Mutating a nanobody against an Acidianus SHSP domain-containing protein

Target, the SHSP domain-containing protein from Acidianus: MPAFRDLYDLVKKMMEEEEKEFKKMEEEIKKEFNEPLYTYYETDKEIYYIVDVPHLESQTLYIKMENNKLELSCKDKYGKCYHLELPVNNVEKYDVDVVRNKGFIKIILKKKSA

Starting nanobody, numbered sequentially along its chain: EVQLLESGGGEVQPGGSLRLSCAASGFTFSSSDMSWYRQAPGKQREWVSTINPDGIKIYAESVKGRFTISRDNAKNTLYLQMSSLRAEDTAVYYCAKSKRGGYEDLGEDDLYWGQGTLVTVKP

Here is the predicted structure of the unmutated complex.
Amino acid sequence: MPAFRDLYDLVKKMMEEEEKEFKKMEEEIKKEFNEPLYTYYETDKEIYYIVDVPHLESQTLYIKMENNKLELSCKDKYGKCYHLELPVNNVEKYDVDVVRNKGFIKIILKKKSA
Amino acid sequence: EVQLLESGGGEVQPGGSLRLSCAASGFTFSSSDMSWYRQAPGKQREWVSTINPDGIKIYAESVKGRFTISRDNAKNTLYLQMSSLRAEDTAVYYCAKSKRGGYEDLGEDDLYWGQGTLVTVKP
């Protein structure tokens, strides 16, 4: 009898054959996320993004820095999903602090000394 | 078994400073989100700060600019440097680790907790 792994490998192979179609599906799924309103400003030492998320559900916030971008995802208490991608040149030049409450997320990119 | 042992609590005057420590074991500390929570007598436990494996530090607005979270992955230790302490900061402070990561971690039942360390800011 075929093992579970054999069926898994078959499904994975079929999914690889449709990689272009999965990428299109990913783009359609991203369109279902809401882009929050935000304010941007910069000082000599810091870059600020102030992101407006009314009724932010506190444990849903995900922030990641990679590929010259800052990625943010979260939900509000009504289940509304938010997603934001911000271009950040040379992300390794920054330390990131975040401050949040029930209505906003403040992202502070602190420029490293050099 | 996940074990979290807080220390560093005590009595301080308003405007004073304390540094809390949390010794962690039983899991891969360097790849975990780590948090501080606090609970004042008769109130619900509230989130204070989180640090993720990338070093991103997340704060509640009520402690911004006064508290600094940090971690030492070589020592498996989480820290909370508290300054400009106020009477409303009086609470038992808890080190916490999510039982699972991601967007689906909800409520206190999804966290491992230490026993807590008492911080008292005199009125």

None of these binders was made or tested; all structures and binding effects are predictions.

The first trial combined G55N in CDR2 with G102Y and G107E in CDR3. G55 had grazed target V96, G102 had grazed target Q59, and G107 had no lasting contact. The variant ranked better and became the baseline. Y102 lay against target Y62, while N55 and E107 added no contacts. Binder D105 took over E104's salt bridge to target K75, and binder Y103 left target S73. The aromatic pairing may have helped, but no single mutation could be credited.

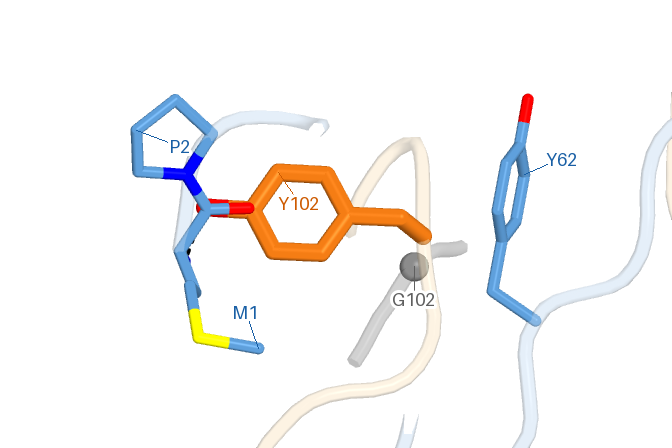
G102Y, with the old residue gray, the new one orange, and target M1, P2 and Y62 blue. Throughout, dashed lines are the polar contacts of just the one model drawn; the description keeps to bonds found in a majority of the models.

Next, I58D replaced a CDR2 isoleucine that rested on target L61, V98 and R100. It ranked far worse, with no reliable binding position. Putting a charge against leucine and valine was probably costly, even with an arginine nearby.

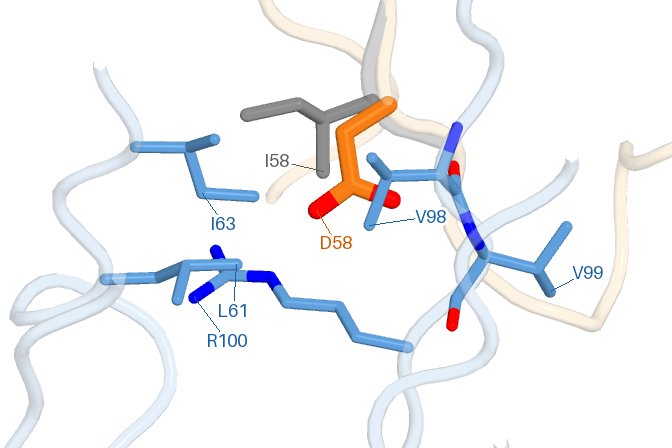
I58D overlaid on the baseline pose, near target L61, V98 and R100.

The third trial joined N52Y in CDR2 to E104G and D110N in CDR3. N52 had hydrogen-bonded to the backbone of target I63, E104 had touched target M1, and D110 had no steady partner. This combination ranked far worse and could not be placed confidently. Losing the asparagine's hydrogen bond was one possible cause.

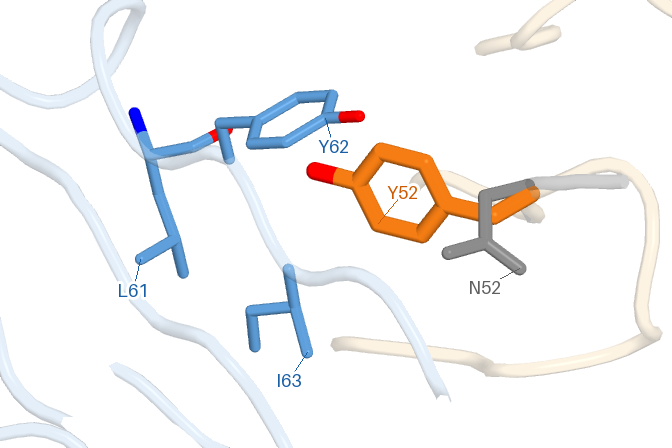
N52Y overlaid on the baseline pose, near target L61, Y62 and I63.

N52T, N55G and E104G then altered the residues that met target I63, V96 and M1, respectively. The result ranked far worse, leaving the complex uncertain. Threonine may have been too short to reach the target backbone, or the glycines may have loosened their loops.

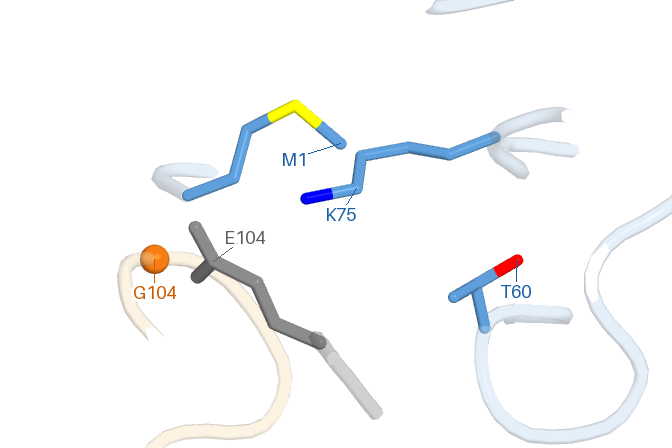
E104G overlaid on the baseline pose, near target M1, T60 and K75.

E104V changed only the CDR3 glutamate that lay against target M1. It ranked better and was carried forward. V104 nestled against target L61 and formed a backbone hydrogen bond with it. Binder Y102 gained a backbone bond to target I63 and packing with I63 and K64. A β-branched hydrophobic residue favors an extended chain, so valine plausibly helped CDR3 pair with this target strand. That apparently outweighed the lost links from binder Y37, I58 and D105 to target Q59, R100 and K75, respectively.

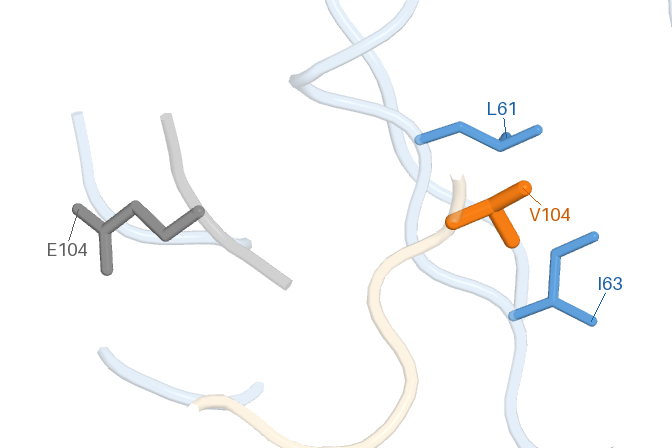
E104V with target L61 and I63, the old binder overlaid on the new pose.

L106G removed a CDR3 side chain that only brushed target Q59. The design ranked worse. Glycine still brushed Q59, but binder Y102 lost its hold on target I63 and K64, while binder I56 picked up the latter. The leucine may therefore have supported the loop's shape, despite offering little contact itself.

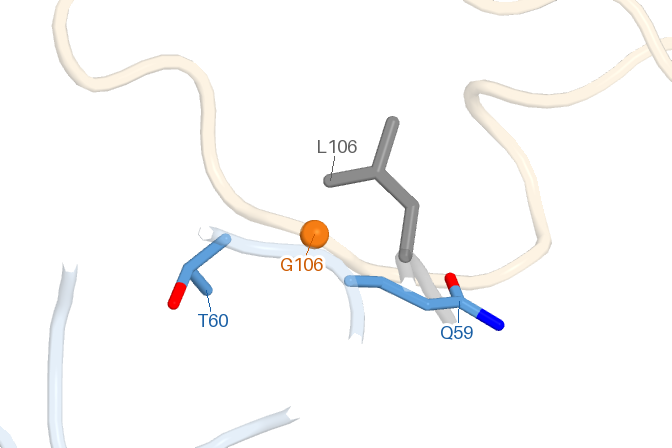
L106G with target Q59 and T60, the old binder overlaid on the new pose.

N55G restored the starting glycine in CDR2, where asparagine lightly touched target D95 and V96. This reversion ranked far worse and yielded no dependable pose. Such faint contacts did not explain the drop; asparagine perhaps steadied the CDR2 turn in this baseline.

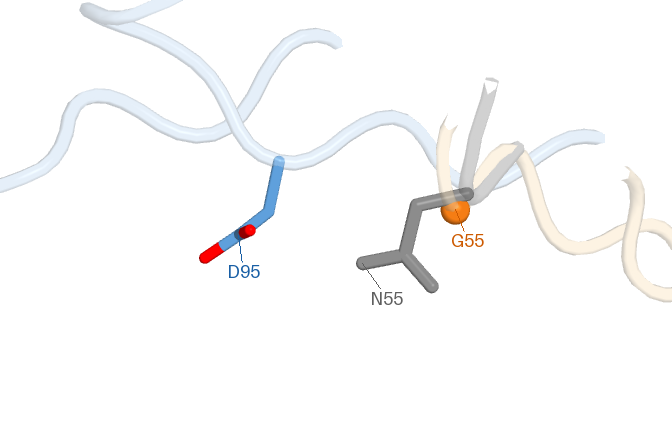
N55G overlaid on the baseline pose, near target D95.

With I58Y, an aromatic ring replaced the CDR2 isoleucine, which now sat against target I63 and V98. The trial ranked far worse, and no convincing complex emerged. The ring was probably too bulky for that space.

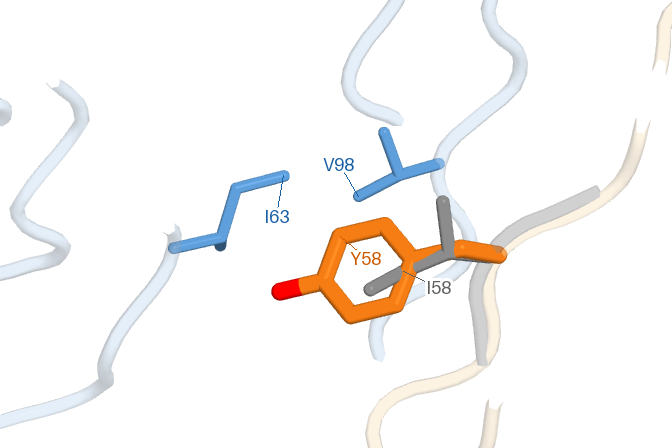
I58Y overlaid on the baseline pose, near target I63 and V98.

V104G took away the CDR3 valine that packed against target L61 and bonded to its backbone. It ranked worse. G104 made no steady contact, and binder Y102 let go of target I63 and K64, although the salt bridge from binder D105 to target K75 returned. Glycine can form the same backbone bonds as valine, so the side chain seemed to be what held this segment in place.

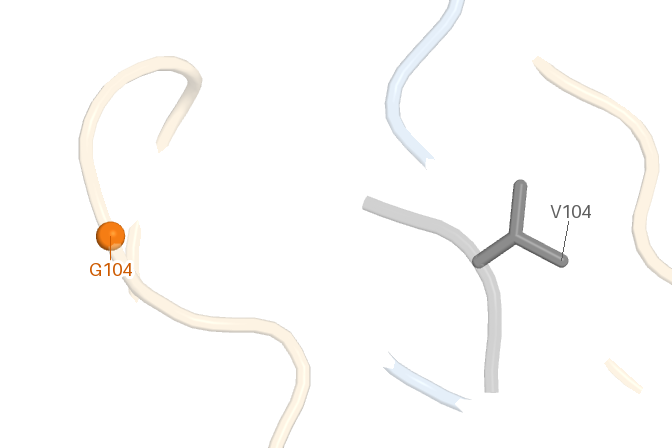
V104G, the old binder overlaid on the new pose, with no target residue close enough to draw.

D54K reversed the charge of a CDR2 residue that touched target M65 and hydrogen-bonded to its backbone. The variant ranked far worse, with no trustworthy placement. Aspartate can accept a hydrogen bond from a backbone amide, and the inability of lysine's side chain to do so was a likely cause.

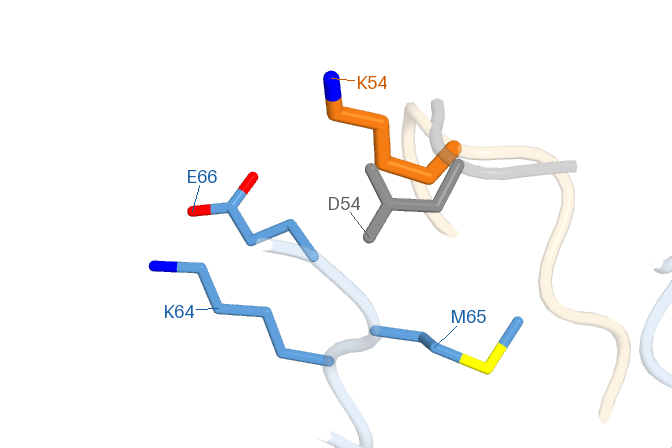
D54K with target K64, M65 and E66.

I58W put tryptophan where the CDR2 isoleucine met target I63 and V98. It ranked far worse, and its binding position was unresolved. As with tyrosine, a large flat ring probably crowded the interface.

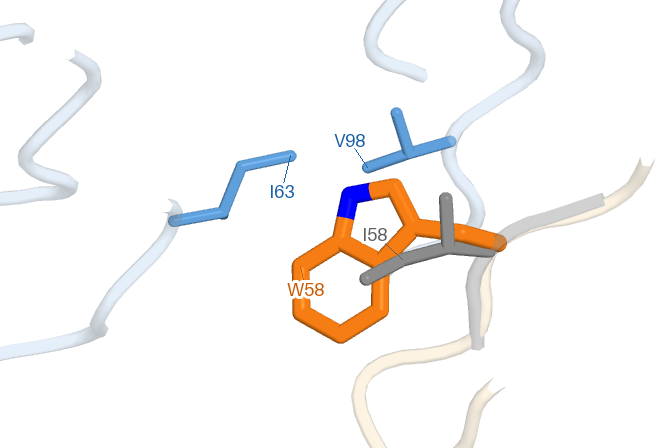
I58W overlaid on the baseline pose, near target I63 and V98.

R100K, Y102E and L106H came together in CDR3. Binder R100 and L106 had skimmed target D6 and Q59, respectively, while Y102 had lain along target Y62, I63 and K64, bonding to the I63 backbone. The set ranked worse. K100 had no stable partner, E102 scarcely reached target Y62, and H106 still skimmed Q59. Binder Y37 regained its bond to target Q59, but Y103 left target T60, and V104 and D105 lost hydrogen bonds to target L61 and S58. Removing the aromatic ring was a plausible cause, though it was not tried alone.

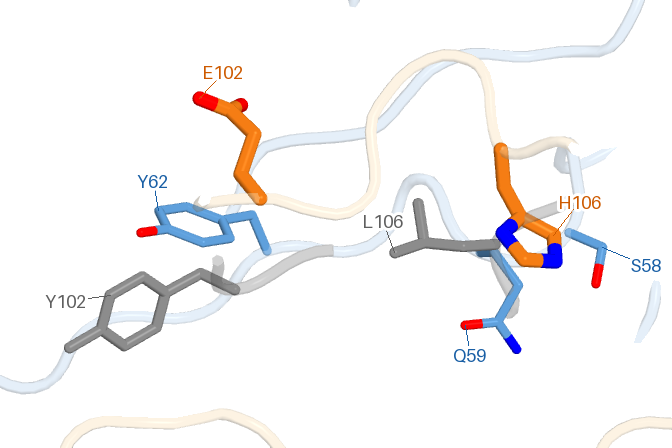
Y102E and L106H with target S58, Q59 and Y62, the old binder overlaid on the new pose.

N52F changed only the CDR2 asparagine that bonded to the backbone of target I63. The mutant ranked far worse and lacked a credible pose. Phenylalanine's side chain cannot make that bond. Together with the earlier tyrosine and threonine combinations, this suggested a need for asparagine's particular reach and polarity.

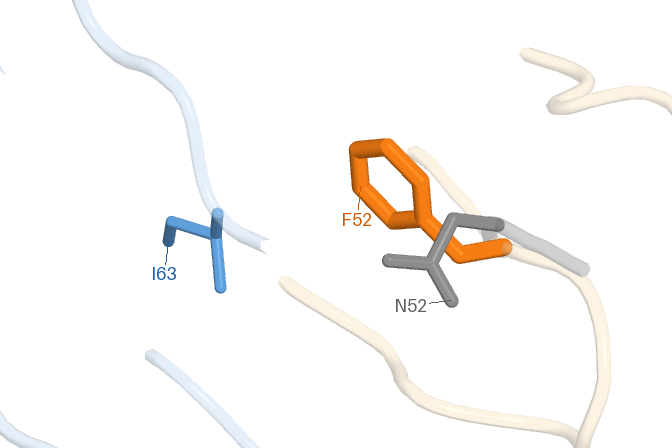
N52F overlaid on the baseline pose, near target I63.

I58M swapped the isoleucine beside target I63 and V98 for a similarly sized, unbranched residue. It ranked far worse. The pose shifted, M58 met target L61 and I63, and binder I56 and Y103 parted from target I63 and T60, respectively. Hydrophobicity alone appeared insufficient here without isoleucine's compact, branched shape.

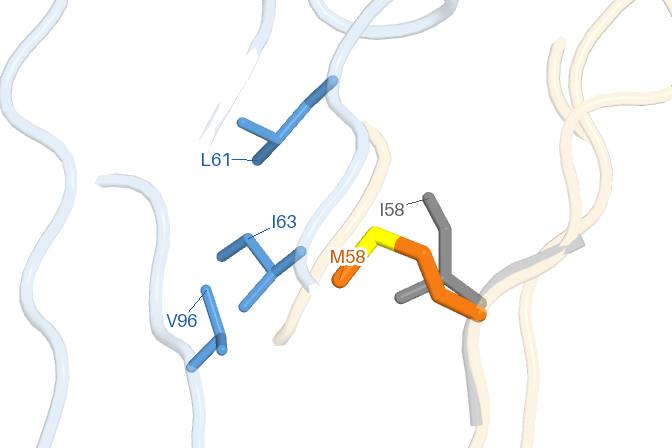
I58M with target L61, I63 and V96, the old binder overlaid on the new pose.

E107P replaced a CDR3 glutamate that by now leaned on target Q59. Ranking better, this design became the baseline. Proline kept that contact, while binder I56, Y103 and D105 lost their links to target M65, T60 and S58, respectively. The contacts did not account for the gain, but proline restricts the backbone and may have held the loop nearer its bound shape.

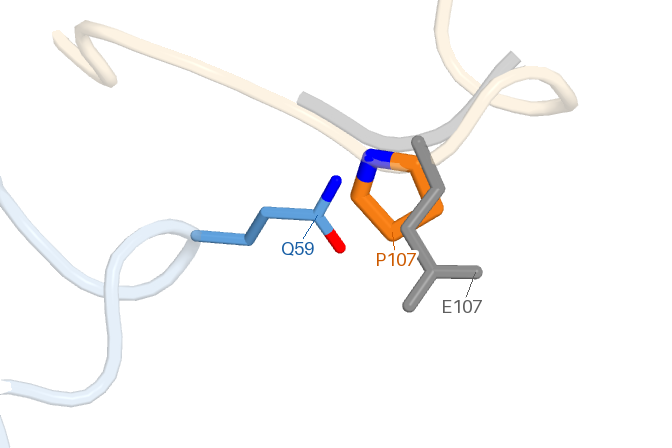
E107P with target Q59.

Another trial combined N52Y in CDR2 with G101P and V104G in CDR3. N52 had bonded to target I63, G101 had grazed target Y62, and V104 had contacted target L61 and I63. The variant ranked far worse, with no well-defined complex. Replacing N52 or V104 alone had already hurt, so the proline's part could not be judged.

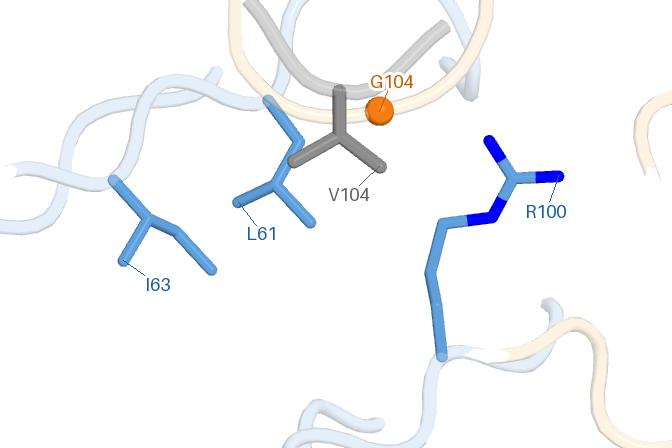
V104G overlaid on the baseline pose, near target L61, I63 and R100.

K57A in CDR2 was then tried with G101P and Y102N. K57 had made backbone bonds with target V96 and V98, G101 had lightly met target Y62, and Y102 had run along target Y62 to K64. Together they ranked far worse and gave no reliable pose. Alanine could in principle keep the backbone bonds, so a distorted CDR3 or the missing ring may have mattered, but the effects were inseparable.

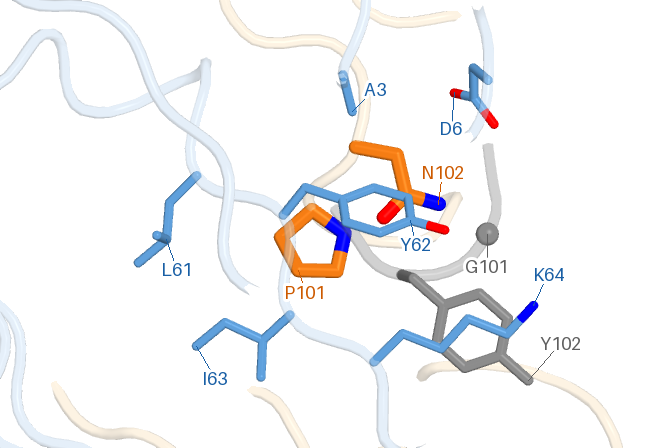
Y102N and G101P overlaid on the baseline pose, near target Y62, I63 and K64.

Y103W enlarged a CDR3 tyrosine that rested on target A3 and Y62 and hydrogen-bonded to target D6 and the A3 backbone. It ranked far worse. Tryptophan lay against target L61 and Y62 without those bonds. Binder I56 gained contact with target K64, but target I63 lost its backbone bond to Y102 and its packing with V104. The tyrosine hydroxyl probably anchored the loop, and the larger ring may have displaced its neighbors.

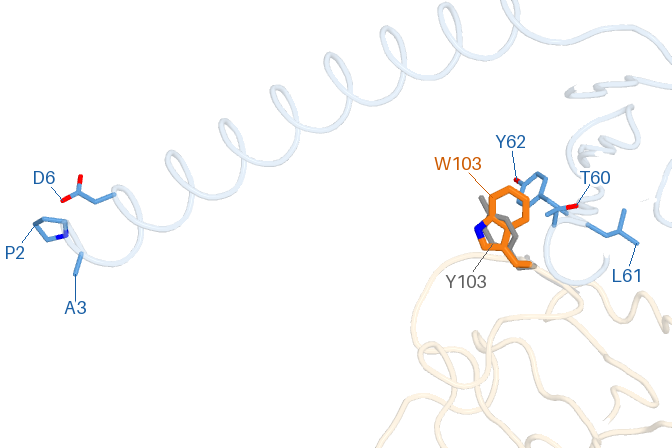
Y103W with target A3, D6, L61 and Y62.

The best design carried G55N, G102Y, E104V and G107P, the last by way of glutamate. It ranked far better than the start, with a confidently predicted interface.

Final nanobody: EVQLLESGGGEVQPGGSLRLSCAASGFTFSSSDMSWYRQAPGKQREWVSTINPDNIKIYAESVKGRFTISRDNAKNTLYLQMSSLRAEDTAVYYCAKSKRGYYVDLPEDDLYWGQGTLVTVKP

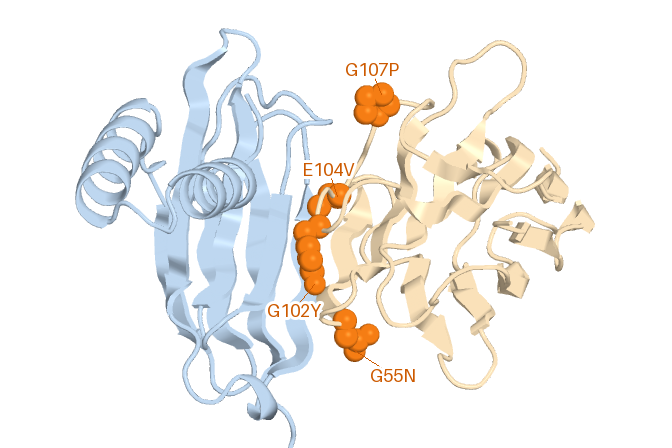
The final complex, with the target pale blue, the binder pale orange, and side chains that differ from the start as orange spheres.

The predictions favored a binder that paired its backbone with two stretches of the target. Binder K57, Y59 and E61 bonded along target V96 to R100, supported by framework W47 against target R100 and a salt bridge from framework K64 to target D97. In CDR3, Y102 and V104 bonded along target L61 to I63, with valine preferred at 104 and, less certainly, an aromatic ring at 102.

Around these pairings, the favored binder had compact hydrophobic side chains at I56 and I58, short polar ones at N52 and D54 to reach the target backbone, and tyrosine at 103 to bond with target A3 and D6. Binder N55, L106 and P107 were also preferred, possibly for loop shape. The predictions argued against charge, rings or methionine at 58, bulk at 52, lysine at 54, tryptophan at 103, and glycine at 55, 104 or 106.